Researcher: The target is a DUF4440 domain-containing protein from Alphaproteobacteria.

Target sequence: MNNHDAKELLRVYEQYMACFLANDMDGINSLVTFPITYIADGQAKQLYSFPITPKEMMESKAWDTTIDVQTHVHGVNSSKGHIVSSGTRIRKDQSIIEKYTAFYAFTKTNNCWKMFAISDVILDLQVS

Starting nanobody, numbered sequentially: EVQLVESGGGLVQPGGSLRLSCAASGFTSIFSLIAWFRQAPGKEREGVSGISPHQGRTYYADSVKGRFTISSDNAKNTVYLQMNSLRPEDTAVYYCAREEYALTGDLNPESADYWGKGTLVTVSS

Predicted starting complex, target first:
Amino acid sequence: MNNHDAKELLRVYEQYMACFLANDMDGINSLVTFPITYIADGQAKQLYSFPITPKEMMESKAWDTTIDVQTHVHGVNSSKGHIVSSGTRIRKDQSIIEKYTAFYAFTKTNNCWKMFAISDVILDLQVS
Amino acid sequence: EVQLVESGGGLVQPGGSLRLSCAASGFTSIFSLIAWFRQAPGKEREGVSGISPHQGRTYYADSVKGRFTISSDNAKNTVYLQMNSLRPEDTAVYYCAREEYALTGDLNPESADYWGKGTLVTVSS
Repeated sequence: MNNHDAKELLRVYEQYMACFLANDMDGINSLVTFPITYIADGQAKQLYSFPITPKEMMESKAWDTTIDVQTHVHGVNSSKGHIVSSGTRIRKDQSIIEKYTAFYAFTKTNNCWKMFAISDVILDLQVS
Repeated sequence: EVQLVESGGGLVQPGGSLRLSCAASGFTSIFSLIAWFRQAPGKEREGVSGISPHQGRTYYADSVKGRFTISSDNAKNTVYLQMNSLRPEDTAVYYCAREEYALTGDLNPESADYWGKGTLVTVSS
């Protein structure tokens, strides 16, 4: 794994997370190559808008923020890179909405890393 | 600007304890690794322990596992190294360092982008 490419990709992913937490869709869209492939429900869909938005998450799930974020680069070269990130989505009262893991594919075009595929999994909560 | 300030060094008897602090100022990425390195006289600087404060991962050199504990207080931007069961061979200048976008927990001094000035730990009878 090329350390320079991997660190650059992590920096771009950090920018994406910051935009998501700030409900900055212009910022998110600047980090995406459209159409983006969203992989869910056994299908790959080509979308011209970002499929997972902070606004919809706030409105449908009462999402406040994401904690316990774990992020790893799982392969990178000069033109393509993979990130897997996990987290816990919580409400304002800190109750848990869901835990997730997401896979992101990035491509480097015109010397810029941009996301072009995303696949997420909502994890089963542990039964106590 | 990023600054790292170590404190807590001193003279201690073998078997004693010390707690080192590394206070960070300036911006720190959520992917940063804060690590302790040490350098004994006439020796190469070596990794001791590291923590990814926002991801909660900790790393230890084999020579200190079970004796040293690294932790963070993110509200104070401070990383702590609790050193127990100290031995004469732990005598060194201890440095706090940062790698802003850490890929692994490898405690490699060449990966650090900022260094503190160090704090001396002496373990002697």

Modeller: All structures and binding outcomes here are computed, not measured.

Researcher: The first step is F31T/Y101W. The binder's F31, in CDR1, rests against target L10, Y13, E14 and T71. Its Y101, in CDR3, lies along target K7, L10, R11 and E14, hydrogen-bonding to E14. What happens?

Modeller: Predicted affinity falls sharply, and no reliable binding pose emerges. Losing one ring or enlarging the other could spoil the fit against the target helix; this step cannot separate the two.

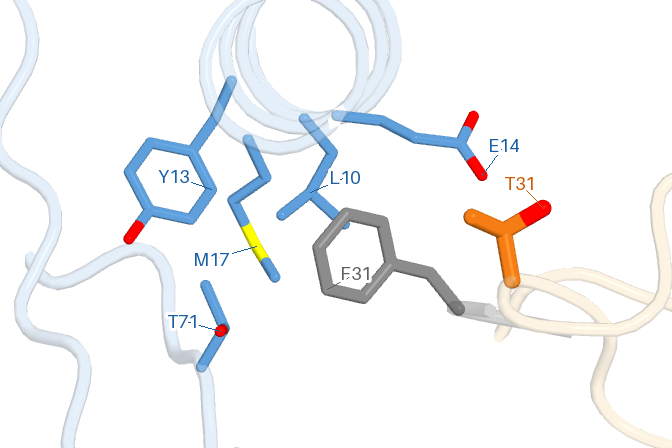
F31T overlaid on the earlier pose, with the old side chain gray, the new one orange, and target L10, Y13, E14, M17 and T71 blue. Dashes in these pictures mark polar contacts in a single prediction; a bond that most other predictions lack is treated as absent in the text.

Researcher: What about S111E, in CDR3? The serine only grazes target K7.

Modeller: This variant is predicted to bind more tightly and becomes the template for further changes. The glutamate forms a salt bridge with target K7 and a hydrogen bond to N3, so its added reach and negative charge probably both help.

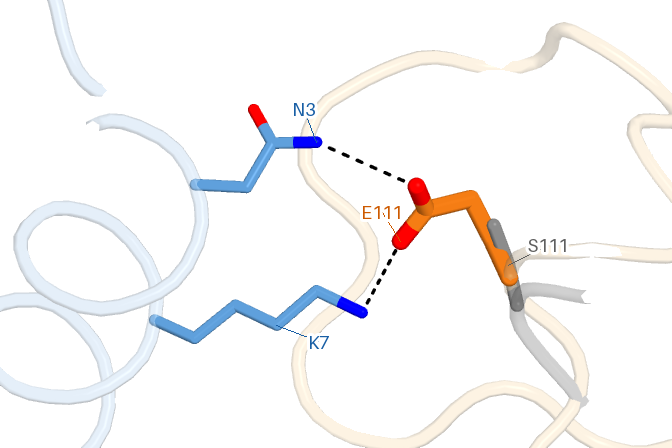
S111E beside target N3 and K7.

Researcher: In CDR1, S29 hydrogen-bonds to target E14. How does S29T fare?

Modeller: It is predicted to bind far more weakly, with no dependable pose. Threonine keeps the hydroxyl, so its extra methyl may be awkward in this template, but no contacts are available to confirm that.

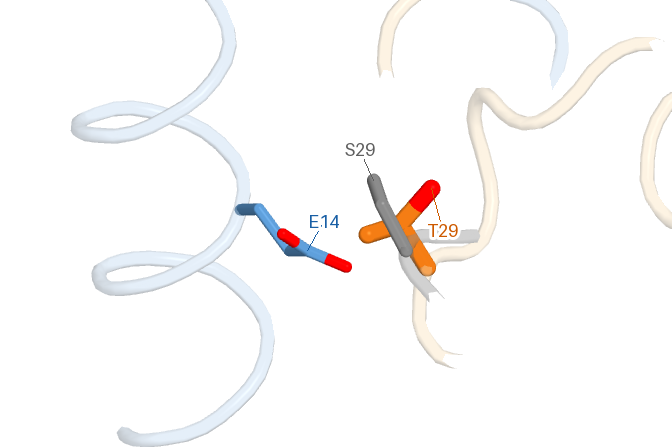
S29T beside target E14.

Researcher: And Y101W alone, replacing the tyrosine that spans the target helix from K7 to E14?

Modeller: Predicted affinity drops steeply, and the binder's placement becomes uncertain. An aromatic ring is apparently not enough: tryptophan is bulkier and lacks the hydroxyl suited to bonding with target E14.

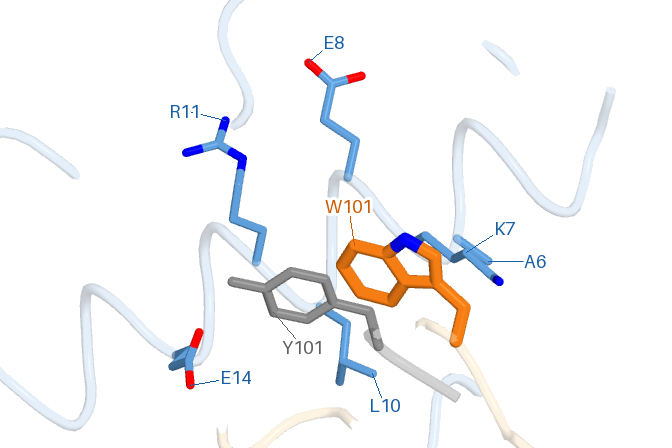
Y101W overlaid on the earlier pose, near target K7, L10, R11 and E14.

Researcher: Q55Y/R57Y changes CDR2. Q55 hydrogen-bonds through its backbone to target Q70 and also bonds to the backbone of T71, while binder R57 brushes target Q70 and H72.

Modeller: The pair is predicted to bind more weakly. Y55 leans on target V69 and Q70 without either hydrogen bond, and binder Y57 finds no lasting partner. The new packing seems a poor trade for those bonds.

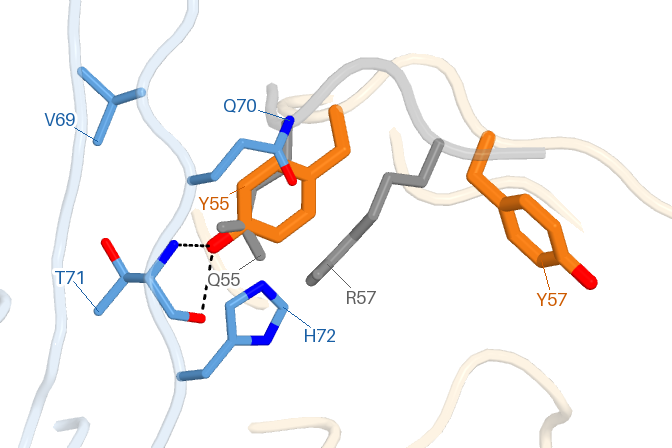
Q55Y/R57Y beside target V69, Q70, T71 and H72.

Researcher: F31I puts a branched hydrophobic side chain where the ring meets target L10, Y13, E14 and T71. What follows?

Modeller: A large fall in predicted affinity, with no trustworthy pose. This patch probably needs phenylalanine's broad, flat shape as well as its hydrophobicity.

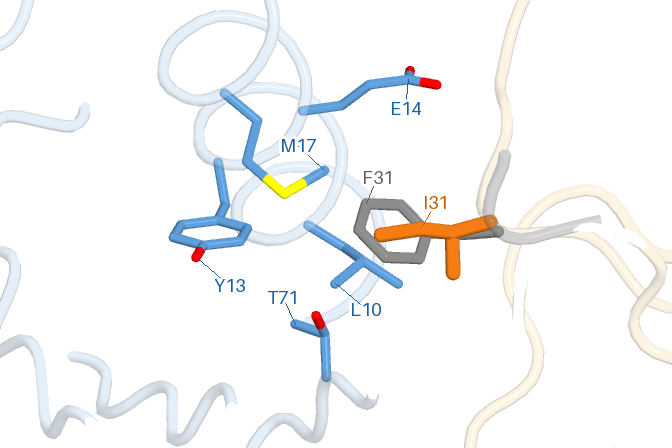
F31I overlaid on the earlier pose, near target L10, Y13, E14 and T71.

Researcher: Next is R57N/L103I. R57 has only glancing contact with target Q70 and H72; L103, in CDR3, sits against target N3, A6 and K7.

Modeller: Predicted affinity rises, and both changes enter the template. N57 hydrogen-bonds to target Q70, while I103 contacts target A6, K7 and L10. The new bond or the more hydrophobic packing could be responsible, as neither change is tested alone.

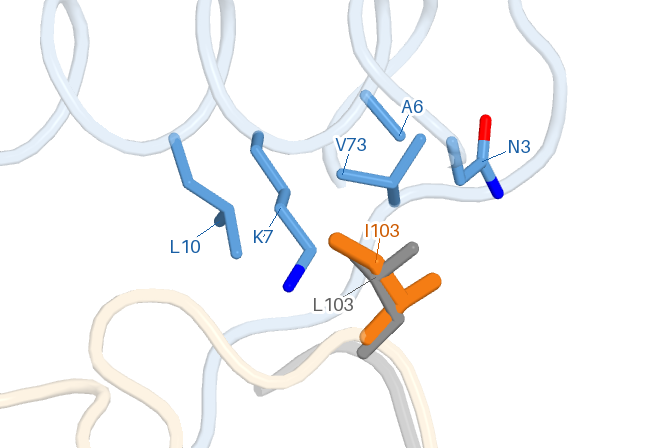
L103I beside target N3, A6, K7 and L10.

Researcher: What does E100D do? This CDR3 glutamate has no consistent contact with the target.

Modeller: Predicted affinity is essentially unchanged, so the template keeps E100. The aspartate preserves the charge and just skims target K7, probably too lightly to matter.

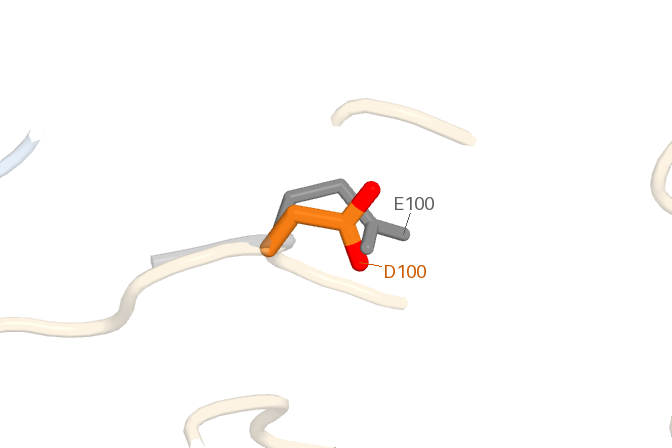
E100D, with no target residue close enough to draw.

Researcher: S29T comes up again on the current template, where the serine still hydrogen-bonds to target E14.

Modeller: The variant is predicted to bind more weakly. T29 scarcely reaches target E14, and the missing hydrogen bond is a plausible cause in this setting.

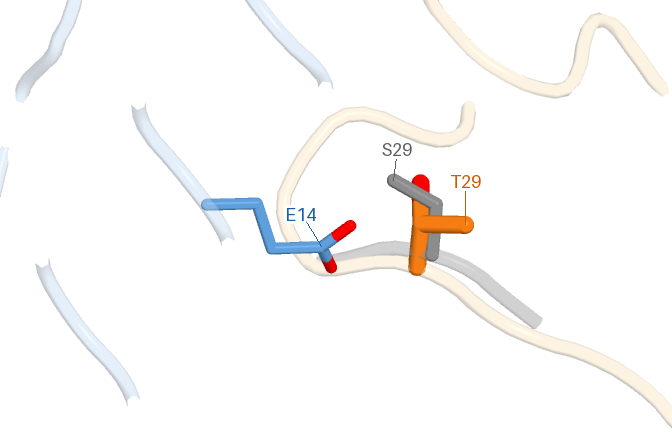
S29T near target E14.

Researcher: Consider I30P/N57T/Y101L/D113N. In CDR1, I30 touches target E14 and M17 and bonds to E14 through its backbone. N57 bonds to target Q70, Y101 lines the target helix, and D113 in CDR3 has no stable contact.

Modeller: Predicted affinity falls a long way, and the pose is unresolved. Proline lacks a backbone NH and leucine a hydroxyl, so two bonds to target E14 may be lost, though no single change can be blamed.

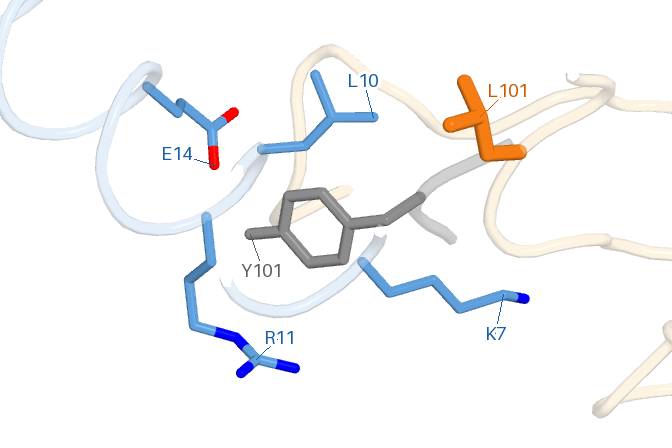
Y101L overlaid on the earlier pose, near target K7, L10, R11 and E14.

Researcher: And I30R by itself, placing a positive charge where isoleucine touches target E14 and M17?

Modeller: It is predicted to bind more weakly. The backbone bond to target E14 survives, but no salt bridge forms, the packing disappears, and binder S29 loses its bond to E14. Hydrophobic contact here seems to help position the loop.

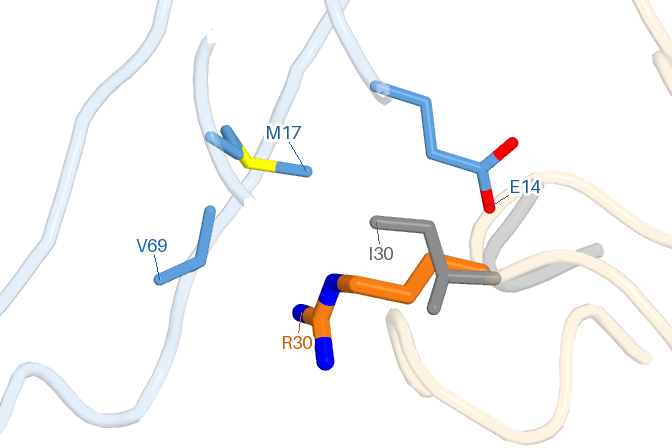
I30R beside target E14, M17 and V69.

Researcher: F31I/Q55F/N57S/Y101V replaces both rings lying on target L10 and E14, plus the two CDR2 residues bonded to target Q70. What is the result?

Modeller: Much weaker predicted binding, without a credible pose. F31I alone already causes a large fall, so the cost of the other changes is unknown.

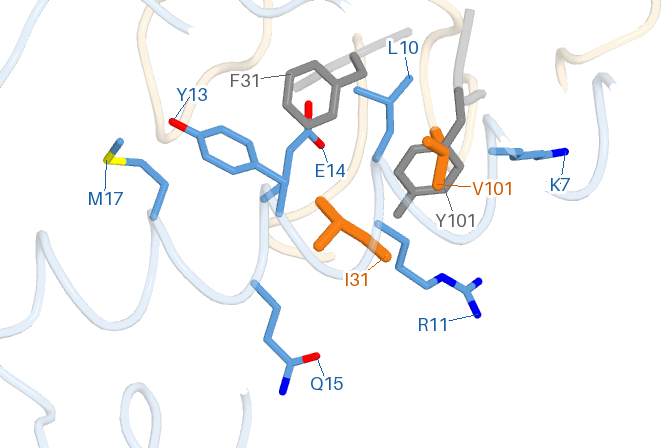
Y101V and F31I near target K7, L10, R11, Y13 and E14.

Researcher: Now S29T/I34V/E100D/G105K. S29 bonds to target E14, while I34 in CDR1 and E100 and G105 in CDR3 make no persistent contact.

Modeller: This combination is predicted to bind more tightly and becomes the template. T29 keeps the bond to target E14, D100 bonds through its backbone to target K7, and binder V34 and K105 have no regular partner. I103 gains target N3 but loses K7 and L10, and binder E111 loses its salt bridge.

These mixed contacts do not explain the gain. Since S29T alone lowers predicted affinity and E100D alone is neutral, the changes may act together on loop shape.

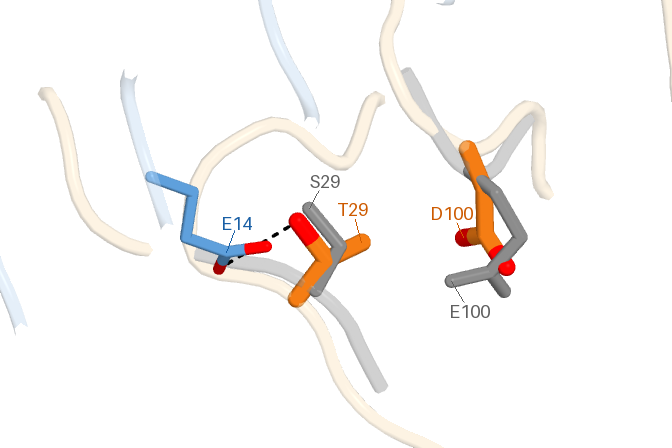
S29T and E100D, shown with target E14.

Researcher: How about I30T/F31Y/Y101T/I103V? The binder's I30, F31 and Y101 surround target E14, and its I103 touches target N3 and A6.

Modeller: Predicted affinity falls heavily, leaving no convincing pose. Three side chains shrink and position 31 gains a hydroxyl, which together may erode the hydrophobic fit.

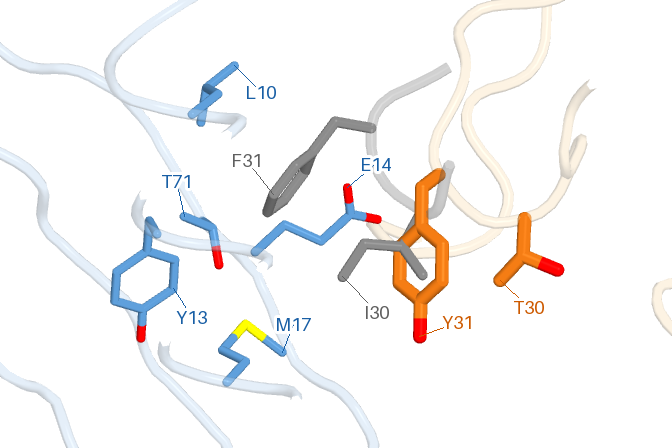
F31Y and I30T overlaid on the earlier pose, near target L10, Y13, E14 and M17.

Researcher: Take F31L/Q55N. The phenylalanine contacts target L10, Y13, E14 and T71, and the glutamine bonds to target Q70 and T71.

Modeller: That design is predicted to bind much more weakly. L31 retains only target L10 and E14, and N55 hardly meets target Q70. Binder I30 also loses its packing, and N57 its hydrogen bond. The smaller side chains probably cannot hold the helix and strand at once.

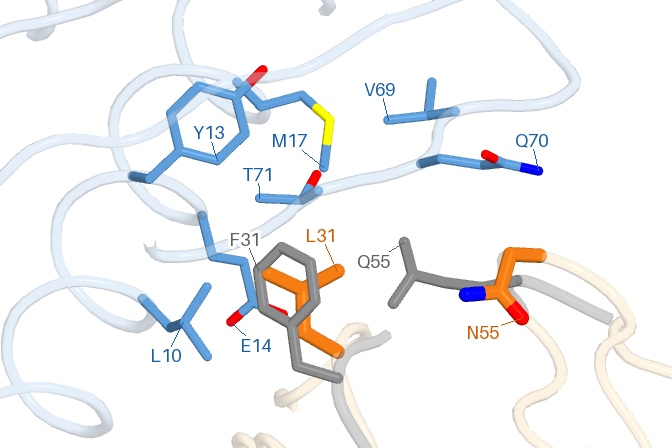
F31L/Q55N beside target L10, Y13, E14, Q70 and T71.

Researcher: What of T29V/I30P/Y101I/I103T? The first three positions all hydrogen-bond to target E14, and I103 rests on target N3 and A6.

Modeller: There is a steep fall in predicted affinity, and no clear pose. Valine, proline and isoleucine each remove a likely donor to target E14, a plausible but unconfirmed cause.

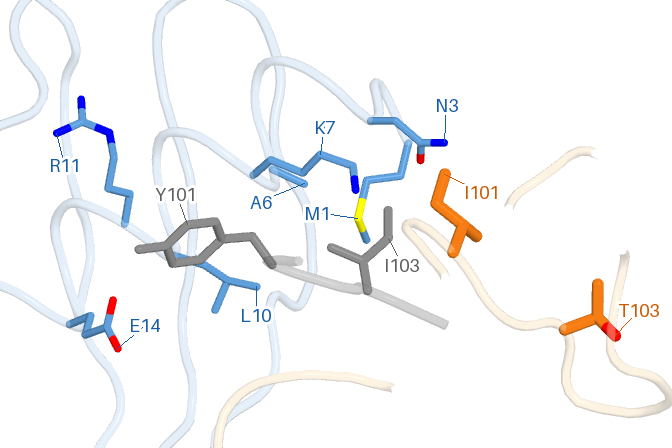
Y101I and I103T overlaid on the earlier pose, near target N3, A6, K7, L10 and E14.

Researcher: F31Q/Q55W/D100Q/Y101G alters both rings on the target helix, the glutamine bonded to target Q70 and T71, and the aspartate whose backbone bonds to target K7.

Modeller: It is predicted to bind far more weakly and cannot be placed reliably. Removing both rings probably strips away much of the packing, whatever the other changes contribute.

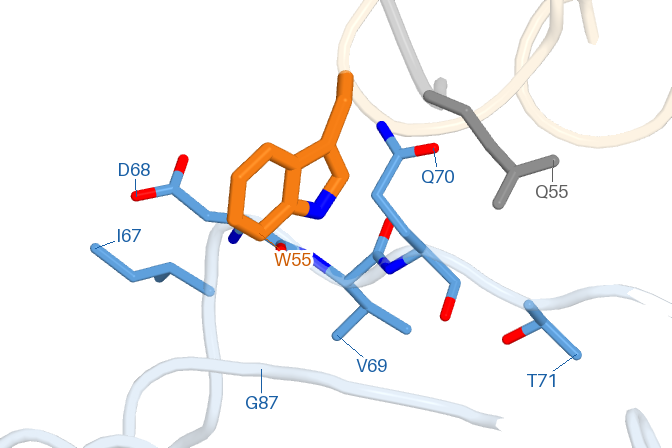
Q55W overlaid on the earlier pose, near target V69, Q70 and T71.

Researcher: And I30T/E99D/D100E/D113S? I30 lies against target E14 and M17. The three CDR3 residues meet target K7: E99 by a salt bridge, D100 through its backbone, and D113 only faintly.

Modeller: Predicted affinity falls greatly, with no settled pose. A shorter acid at binder position 99 may miss the lysine, and threonine may pack poorly against target M17, but these effects are not isolated.

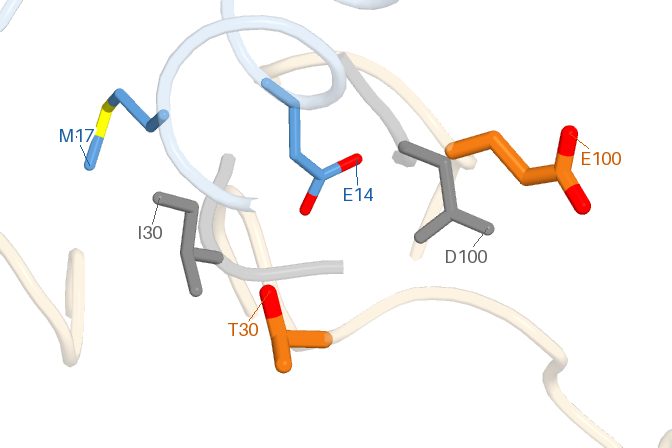
I30T and D100E overlaid on the earlier pose, with target E14 and M17.

Researcher: Which design comes out best overall?

Modeller: The template carrying S29T/I34V/R57N/E100D/L103I/G105K/S111E. It is predicted to bind far more tightly than the starting nanobody, and its interface is modelled with confidence.

Final sequence: EVQLVESGGGLVQPGGSLRLSCAASGFTTIFSLVAWFRQAPGKEREGVSGISPHQGNTYYADSVKGRFTISSDNAKNTVYLQMNSLRPEDTAVYYCAREDYAITKDLNPEEADYWGKGTLVTVSS

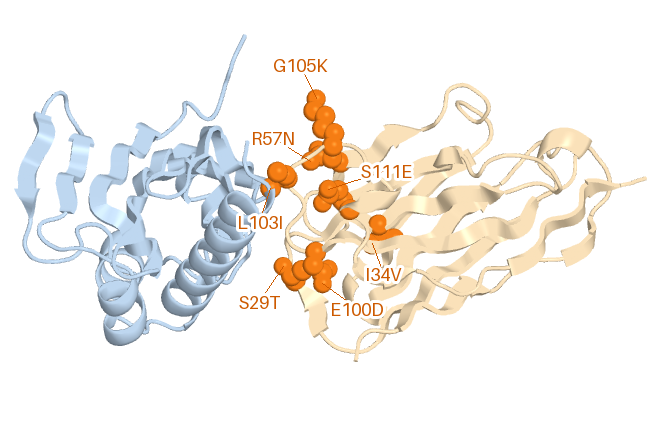
The whole final complex, with the target pale blue, the binder pale orange, and side chains that differ from the start as orange spheres.

Researcher: What does this target want from a binder?

Modeller: The predictions favor two rings, binder F31 and Y101, against the target helix around L10 and E14. Every variant replacing either is predicted to bind much more weakly. They also favor hydrogen bonds to target E14 from the binder's Y101, the backbone of a hydrophobic I30, and a small hydroxyl residue at 29, where the choice of serine or threonine depends on the surrounding sequence.

At the target's Q70 and T71, the predictions prefer amides, binder Q55 and N57. Near target N3, A6 and K7, they prefer acidic binder residues at 99 and 111, with an aliphatic side chain at 103. They argue against resizing either ring, putting arginine at 30, or trading the CDR2 hydrogen bonds for aromatic bulk.